Q: How does a nanobody grip a site where helix, strand and loop meet, and greasy side chains lie among charged and polar ones? The target is a PadR N-terminal domain-containing transcription regulator from Bacillota, possibly just one domain of it.

Target: MAREKYQTLTEQMFYILICLKNEACGVDIMKMAAELTDGRVLIGPGTLYSLLDNFVKEKMIIETKTENRKKSYIITNLGEEMLEKEYRRLTKQKSDYEALVKGGGQDER

Starting nanobody: QLQLVESGGGLVQPGGSLRLSCEASGFIIRTATMYWYRQAPGKQRELVAFISSDGKAQYADSVKGRFTISRDNAKNTVYLQMNSLRPEDTAIYYCVTVVVSGGEGDEYWGKGTPVTVSS

Backbone model:
Amino acid sequence: MAREKYQTLTEQMFYILICLKNEACGVDIMKMAAELTDGRVLIGPGTLYSLLDNFVKEKMIIETKTENRKKSYIITNLGEEMLEKEYRRLTKQKSDYEALVKGGGQDER
Amino acid sequence: QLQLVESGGGLVQPGGSLRLSCEASGFIIRTATMYWYRQAPGKQRELVAFISSDGKAQYADSVKGRFTISRDNAKNTVYLQMNSLRPEDTAIYYCVTVVVSGGEGDEYWGKGTPVTVSS
Repeated sequence: MAREKYQTLTEQMFYILICLKNEACGVDIMKMAAELTDGRVLIGPGTLYSLLDNFVKEKMIIETKTENRKKSYIITNLGEEMLEKEYRRLTKQKSDYEALVKGGGQDER
Repeated sequence: QLQLVESGGGLVQPGGSLRLSCEASGFIIRTATMYWYRQAPGKQRELVAFISSDGKAQYADSVKGRFTISRDNAKNTVYLQMNSLRPEDTAIYYCVTVVVSGGEGDEYWGKGTPVTVSS
């Protein structure tokens, strides 16, 4: 089950799903992820296609077409739920760090 | 039983119009993204359009400006209005969704409705 398998998303998984909010192929995903993150998130082809295959199996994405042996994909409602869950998790982590490590935002003076 | 039933296909001349319907049963489409796919003879199936639960639609480049996807949640039905039809639009058209339950997705396909664009 996708929920149990992907309790959190790696940064590569997160950006793959973001890219697939619009129809895209694997080459486009690698390019877009690098551009969106100024080169911080680089996804190799082997890792990418392994993740895409698993996301299709879990129904987080669906294949849209194959053209000249190049497959394209789009996110499903499940994939969007997984993105939103990860977003909320990261937001909580950010909030915890601010409250417990920086300390300044919790005390009014 | 979850079911998607397409209708409205048929034979039409180039430049003509057809309106496809997909009626869902066994689930409520209000919260689902609904997709139209097509498969032409001898080709692999491809996405034509989809519409999210909030009504935002996206289209394949080959149909932009000619096709419009819409939803009627009260009738549990999604539509594909196809205008300015061309012979290359000849295909079987399928209604598709992924239903999410308990953190799992299940993919459902209708039986399809054939569309032939020919003089």

A: It has to cover nonpolar surface while finding partners for the polar groups it takes out of water. Every structure and outcome here is predicted, not measured. Numbering runs sequentially along each chain, not by an antibody scheme. Each candidate makes one substitution in the binder and is compared with the running best, initially the starting nanobody.

Q: Where does glutamate in place of Tyr35, in CDR1, belong: stronger binder, weaker binder, or no change?

A: A much weaker binder, by prediction. The tyrosine rests against the target's Ile62 and Ile74 and hydrogen-bonds to the backbone of Ile75. With glutamate, no reliable complex emerges, plausibly because a charged group suits that greasy patch poorly.

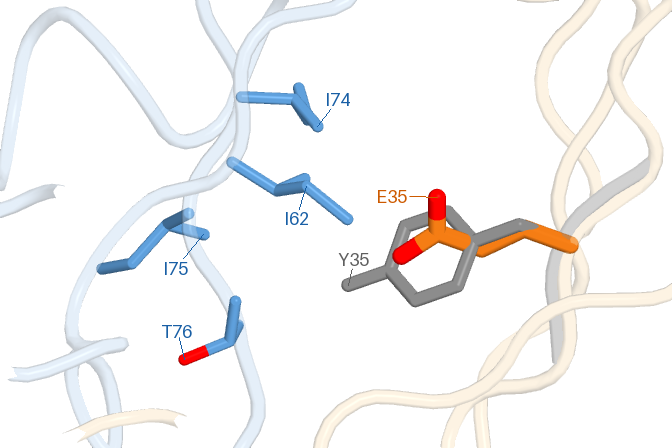
Glutamate (orange) in place of Tyr35 (gray), overlaid on the earlier pose, with target Ile62, Ile74 and Ile75 in blue. In every panel, a dashed line is a polar contact in that particular model; the discussion ignores those that don't recur across predictions.

Q: Is arginine in place of Lys56, in CDR2, likely to make the binder stickier?

A: Yes, it is predicted to be stickier, and this candidate becomes the running best. Lysine has no steady partner, whereas arginine hydrogen-bonds to the backbone of target Lys21. That bond may outweigh the cost of bringing two positive side chains close.

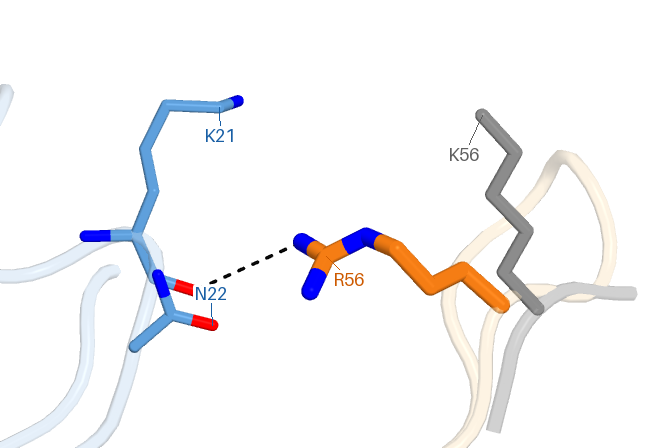
Arginine in place of Lys56, with target Lys21 and Asn22.

Q: With Arg56 carried forward, should histidine in place of Val98, in CDR3, keep, gain or lose binding?

A: It is expected to lose a great deal. Valine sits against target Thr76, and the histidine candidate cannot be placed with confidence. A larger, more polar ring may not fit there.

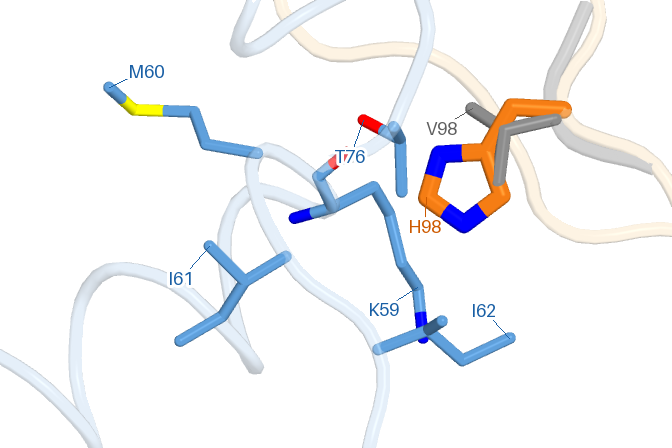
Histidine in place of Val98, overlaid on the earlier pose, with target Lys59, Ile62 and Thr76.

Q: What is your best estimate for tyrosine in place of Gly105, in CDR3: does it strengthen, weaken or preserve binding?

A: It weakens binding sharply, by the computed estimate. Glycine only grazes target Lys59 and Leu78, and tyrosine leaves the docking uncertain. The loop may need glycine's small size or backbone freedom.

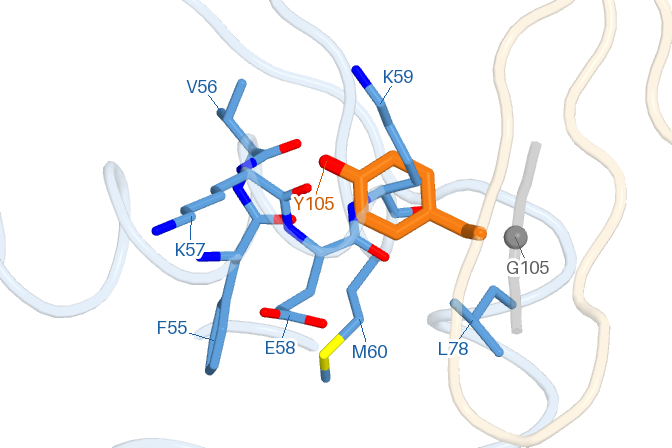
Tyrosine in place of Gly105, overlaid on the earlier pose, with target Glu58, Lys59 and Leu78.

Q: A quick check on histidine in place of Tyr35: gain, loss, or wash?

A: A large predicted loss, with no dependable bound arrangement. Histidine is aromatic but shorter and more polar, so it probably cannot both cover target Ile62 and Ile74 and reach the Ile75 backbone as tyrosine does.

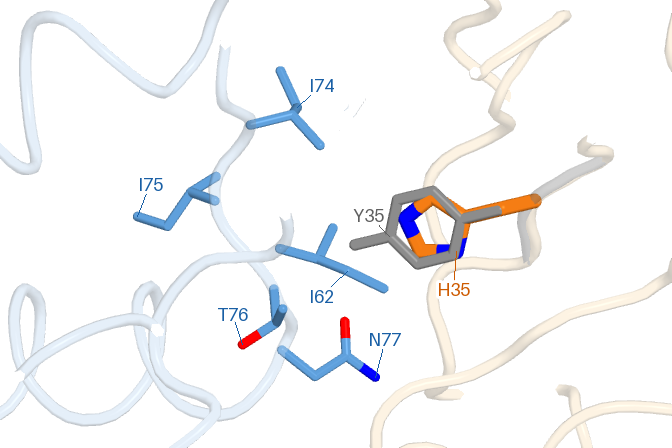
Histidine in place of Tyr35, overlaid on the earlier pose, with target Ile62, Ile74 and Ile75.

Q: With threonine in place of Ala57, in CDR2, does binding go down?

A: No, predicted binding goes up, and Thr57 joins Arg56 in the running best. Neither alanine nor threonine steadily touches the target, but neighbouring Arg56 gains a salt bridge to target Glu80. The branched threonine may shift the loop, although its own contacts do not explain the gain.

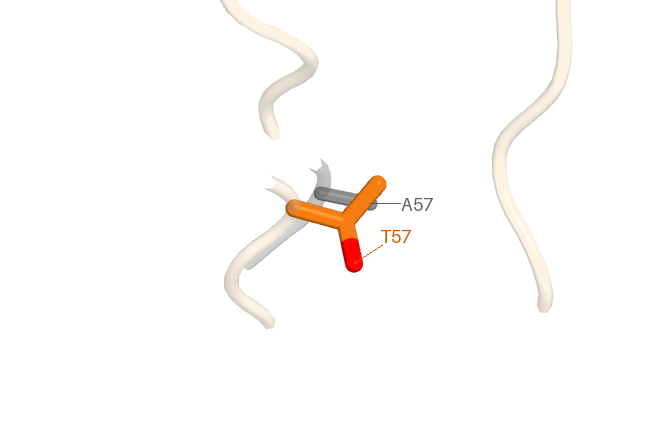
Threonine in place of Ala57, with no target residue near enough to draw.

Q: Which bin takes lysine in place of Gly102, in CDR3: stronger, weaker, or no change?

A: No real change is predicted, so Gly102 stays. Glycine makes no lasting contact, and lysine merely brushes target Arg3, presumably leaving most of its side chain in water.

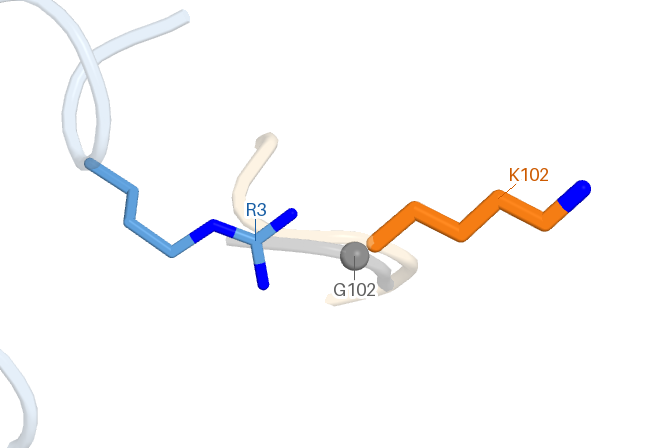
Lysine in place of Gly102, with target Arg3.

Q: Would valine in place of Glu104, in CDR3, make the binder stickier?

A: No, it is modelled as about unchanged, and Glu104 stays. Both side chains lie against target Met1, which suggests that this contact does not need a negative charge.

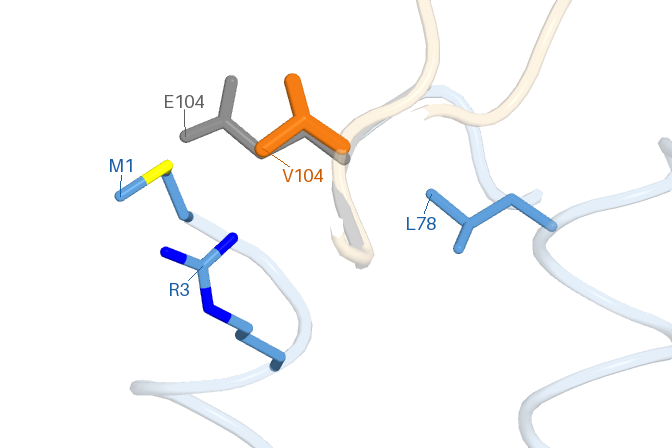
Valine in place of Glu104, with target Met1, Arg3 and Leu78.

Q: Is the candidate with lysine in place of Glu107, in CDR3, expected to keep, gain or lose binding?

A: It is expected to lose heavily. Glutamate leans on target Lys59 and Ile62 and forms a salt bridge with Lys59. The lysine candidate finds no convincing pose, probably because reversing the charge turns attraction into repulsion.

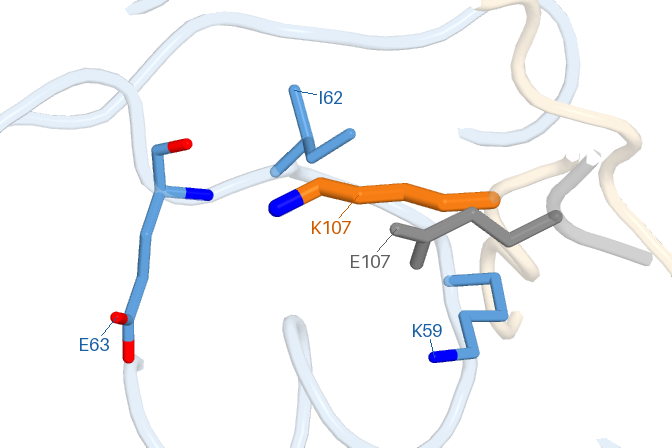
Lysine in place of Glu107, overlaid on the earlier pose, with target Lys59, Ile62 and Glu63.

Q: By your estimate, does asparagine in place of Val98 strengthen, weaken or preserve binding?

A: It greatly weakens predicted binding. Valine's fit against target Thr76 gives way to an uncertain complex. Asparagine is close to valine in size, so nonpolar character or branched shape seems to matter here.

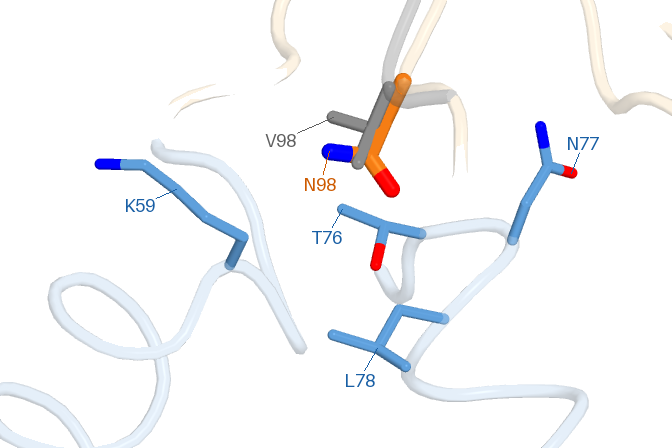
Asparagine in place of Val98, with target Thr76, Asn77 and Leu78.

Q: Tyrosine in place of Glu104: gain, loss, or wash?

A: A predicted wash, leaving the running best as it is. Tyrosine meets target Met1 just as glutamate does, and the large ring brings no evident benefit.

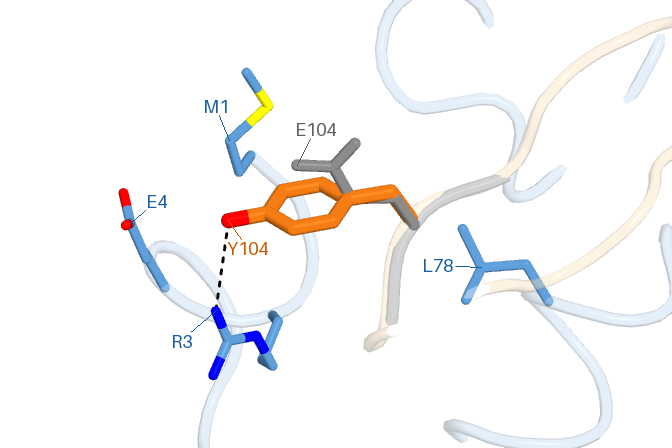
Tyrosine in place of Glu104, with target Met1, Arg3 and Glu4.

Q: Does binding fall with isoleucine in place of Tyr35?

A: Yes, modelled binding falls steeply. Isoleucine only skims target Ile62, giving up tyrosine's contact with Ile74 and its bond to the Ile75 backbone. The binder's Glu107 also loses its packing against Ile62. Greasiness alone appears unable to replace a long ring tipped with a hydroxyl.

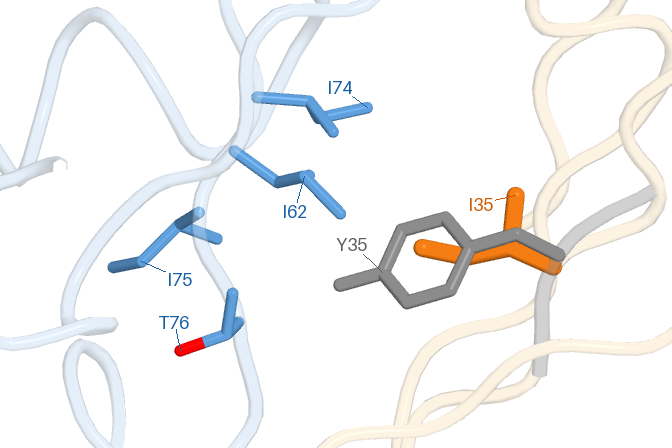
Isoleucine in place of Tyr35, with target Ile62, Ile74 and Ile75.

Q: How would you sort histidine in place of Val96, in CDR3: stronger, weaker, or no change?

A: Much weaker, by prediction. Either residue makes only glancing contact with target Ile62, though with histidine the binder's Glu107 no longer rests on that isoleucine. The ring may disturb its neighbours, but the contacts do not fully explain so large a drop.

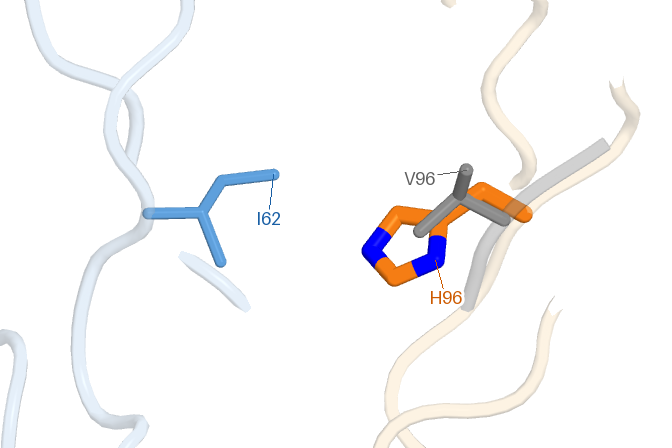
Histidine in place of Val96, with target Ile62.

Q: Is tyrosine in place of Val98 likely to make the binder stickier?

A: No, it is predicted to be far less sticky. Valine nestles against target Thr76, whereas tyrosine yields no trustworthy complex. The space there is probably too tight for a ring.

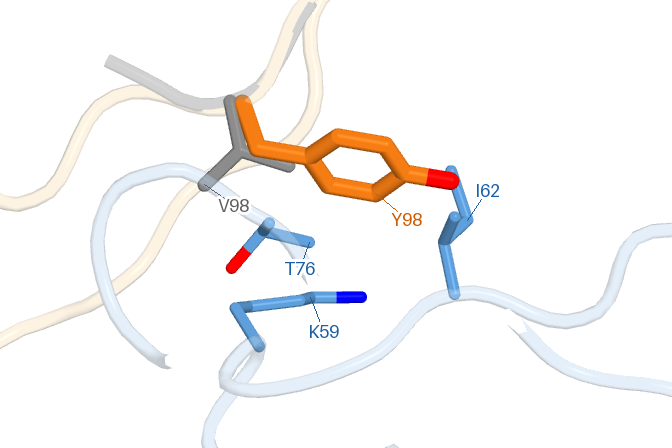
Tyrosine in place of Val98, overlaid on the earlier pose, with target Lys59, Ile62 and Thr76.

Q: Should tryptophan in place of Val100, in CDR3, keep, gain or lose binding?

A: A large loss is expected. Valine fits against target Asn77, Leu78 and Glu81, while the tryptophan candidate has no well-defined placement. Its bulk may prevent the loop from settling against that helix.

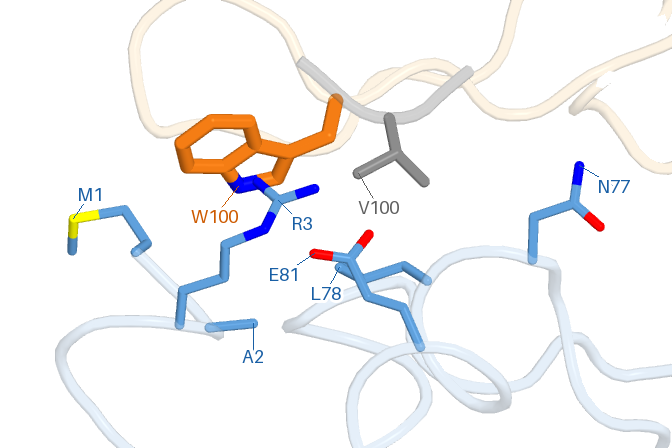
Tryptophan in place of Val100, with target Asn77, Leu78 and Glu81.

Q: What is your estimate for phenylalanine in place of Thr33, in CDR1: strengthened, weakened or preserved binding?

A: Strengthened, by the computed estimate, and Phe33 enters the running best. Threonine's hydrogen bond to target Asn77 is traded for a ring lying across Thr76, Asn77 and Glu80. The binder's Gln58 also gains a hydrogen bond to the backbone of target Lys21. Even polar residues offer carbon surface, and covering it may be worth more than the lost bond.

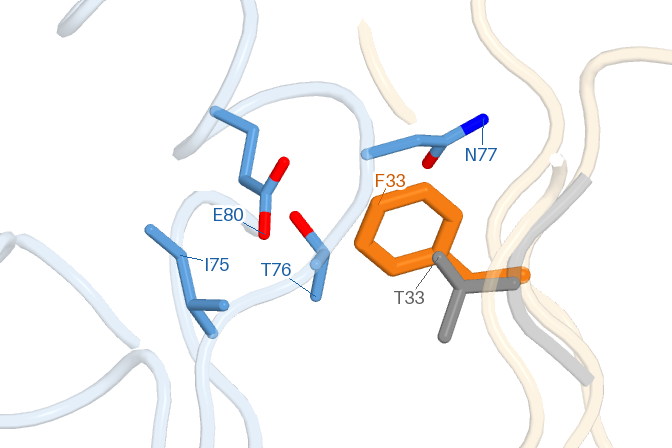
Phenylalanine in place of Thr33, with target Thr76, Asn77 and Glu80.

Q: With Phe33 carried forward, a quick check on arginine in place of Tyr35: gain, loss, or wash?

A: A large predicted loss, with no credible docking. Arginine is long and could donate a hydrogen bond, as tyrosine does to target Ile75, but its charge is probably unwelcome against Ile62 and Ile74.

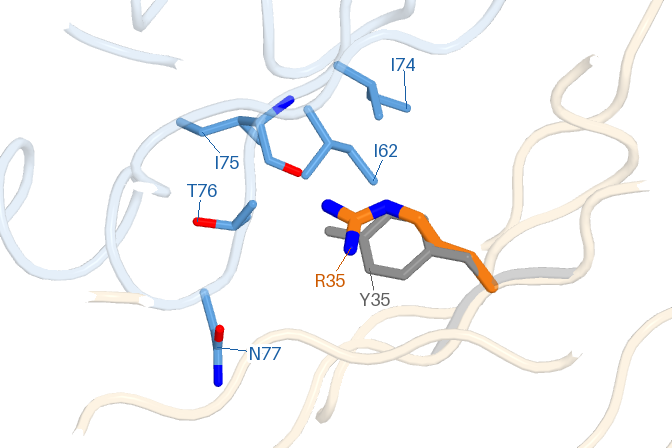
Arginine in place of Tyr35, overlaid on the earlier pose, with target Ile62, Ile74 and Ile75.

Q: Does binding go down with aspartate in place of Glu104?

A: No, predicted binding stays about level, and Glu104 remains. Aspartate keeps the contact with target Met1 and adds a hydrogen bond to the backbone of Ala2, but sits near the target's similarly charged Glu58. These effects may cancel, or both may be small.

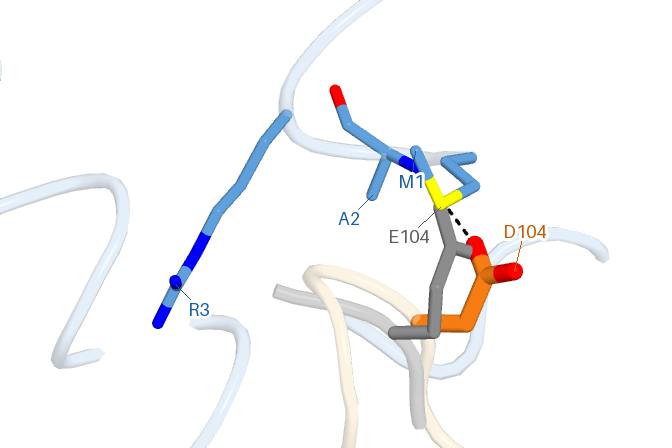
Aspartate in place of Glu104, with target Met1, Ala2 and Arg3.

Q: Which design comes out best overall?

A: The one carrying Phe33, Arg56 and Thr57. It is predicted to bind far better than the starting nanobody, with a confidently modelled interface.

Its sequence: QLQLVESGGGLVQPGGSLRLSCEASGFIIRTAFMYWYRQAPGKQRELVAFISSDGRTQYADSVKGRFTISRDNAKNTVYLQMNSLRPEDTAIYYCVTVVVSGGEGDEYWGKGTPVTVSS

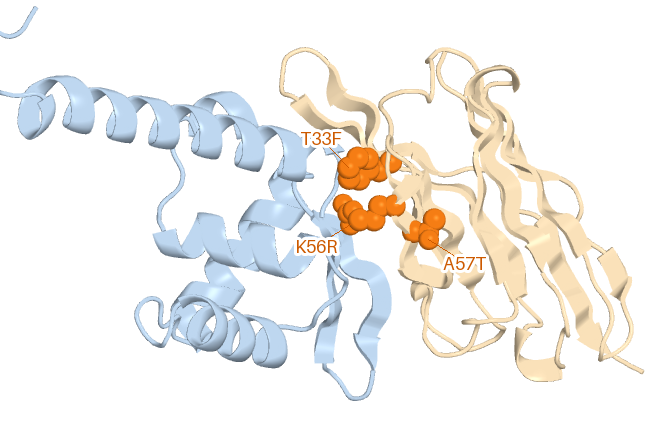
The whole final complex, with the target pale blue, the binder pale orange, and binder Phe33, Arg56 and Thr57 as orange spheres.

Q: What does this target want from a binder?

A: The predictions favor close packing on the target's Ile62 and its stretch from Ile74 to Leu78. On the binder, that means tyrosine at 35, supplying both a ring and a hydrogen bond, phenylalanine at 33, and compact valines at 98 and 100. They also favor complementary charges, with binder Glu107 facing target Lys59 and binder Arg56 facing target Glu80, perhaps helped by Thr57.

Other modelled contacts go untested by substitution. The binder's framework residues Tyr37 and Leu47 hydrogen-bond to the target backbone at Glu63 and Thr64. Binder Thr31 bonds to target Asn77, Phe50 covers target Ile74, and Gln58 bonds along target Lys21 to Glu23.

The predictions disfavor trading binder Tyr35 for a charged or shorter residue, putting rings or asparagine at 98, adding bulky rings at 96, 100 or 105, and reversing the charge at 107. Position 104 accepts varied side chains and 102 accepts lysine, with no clear predicted gain from either.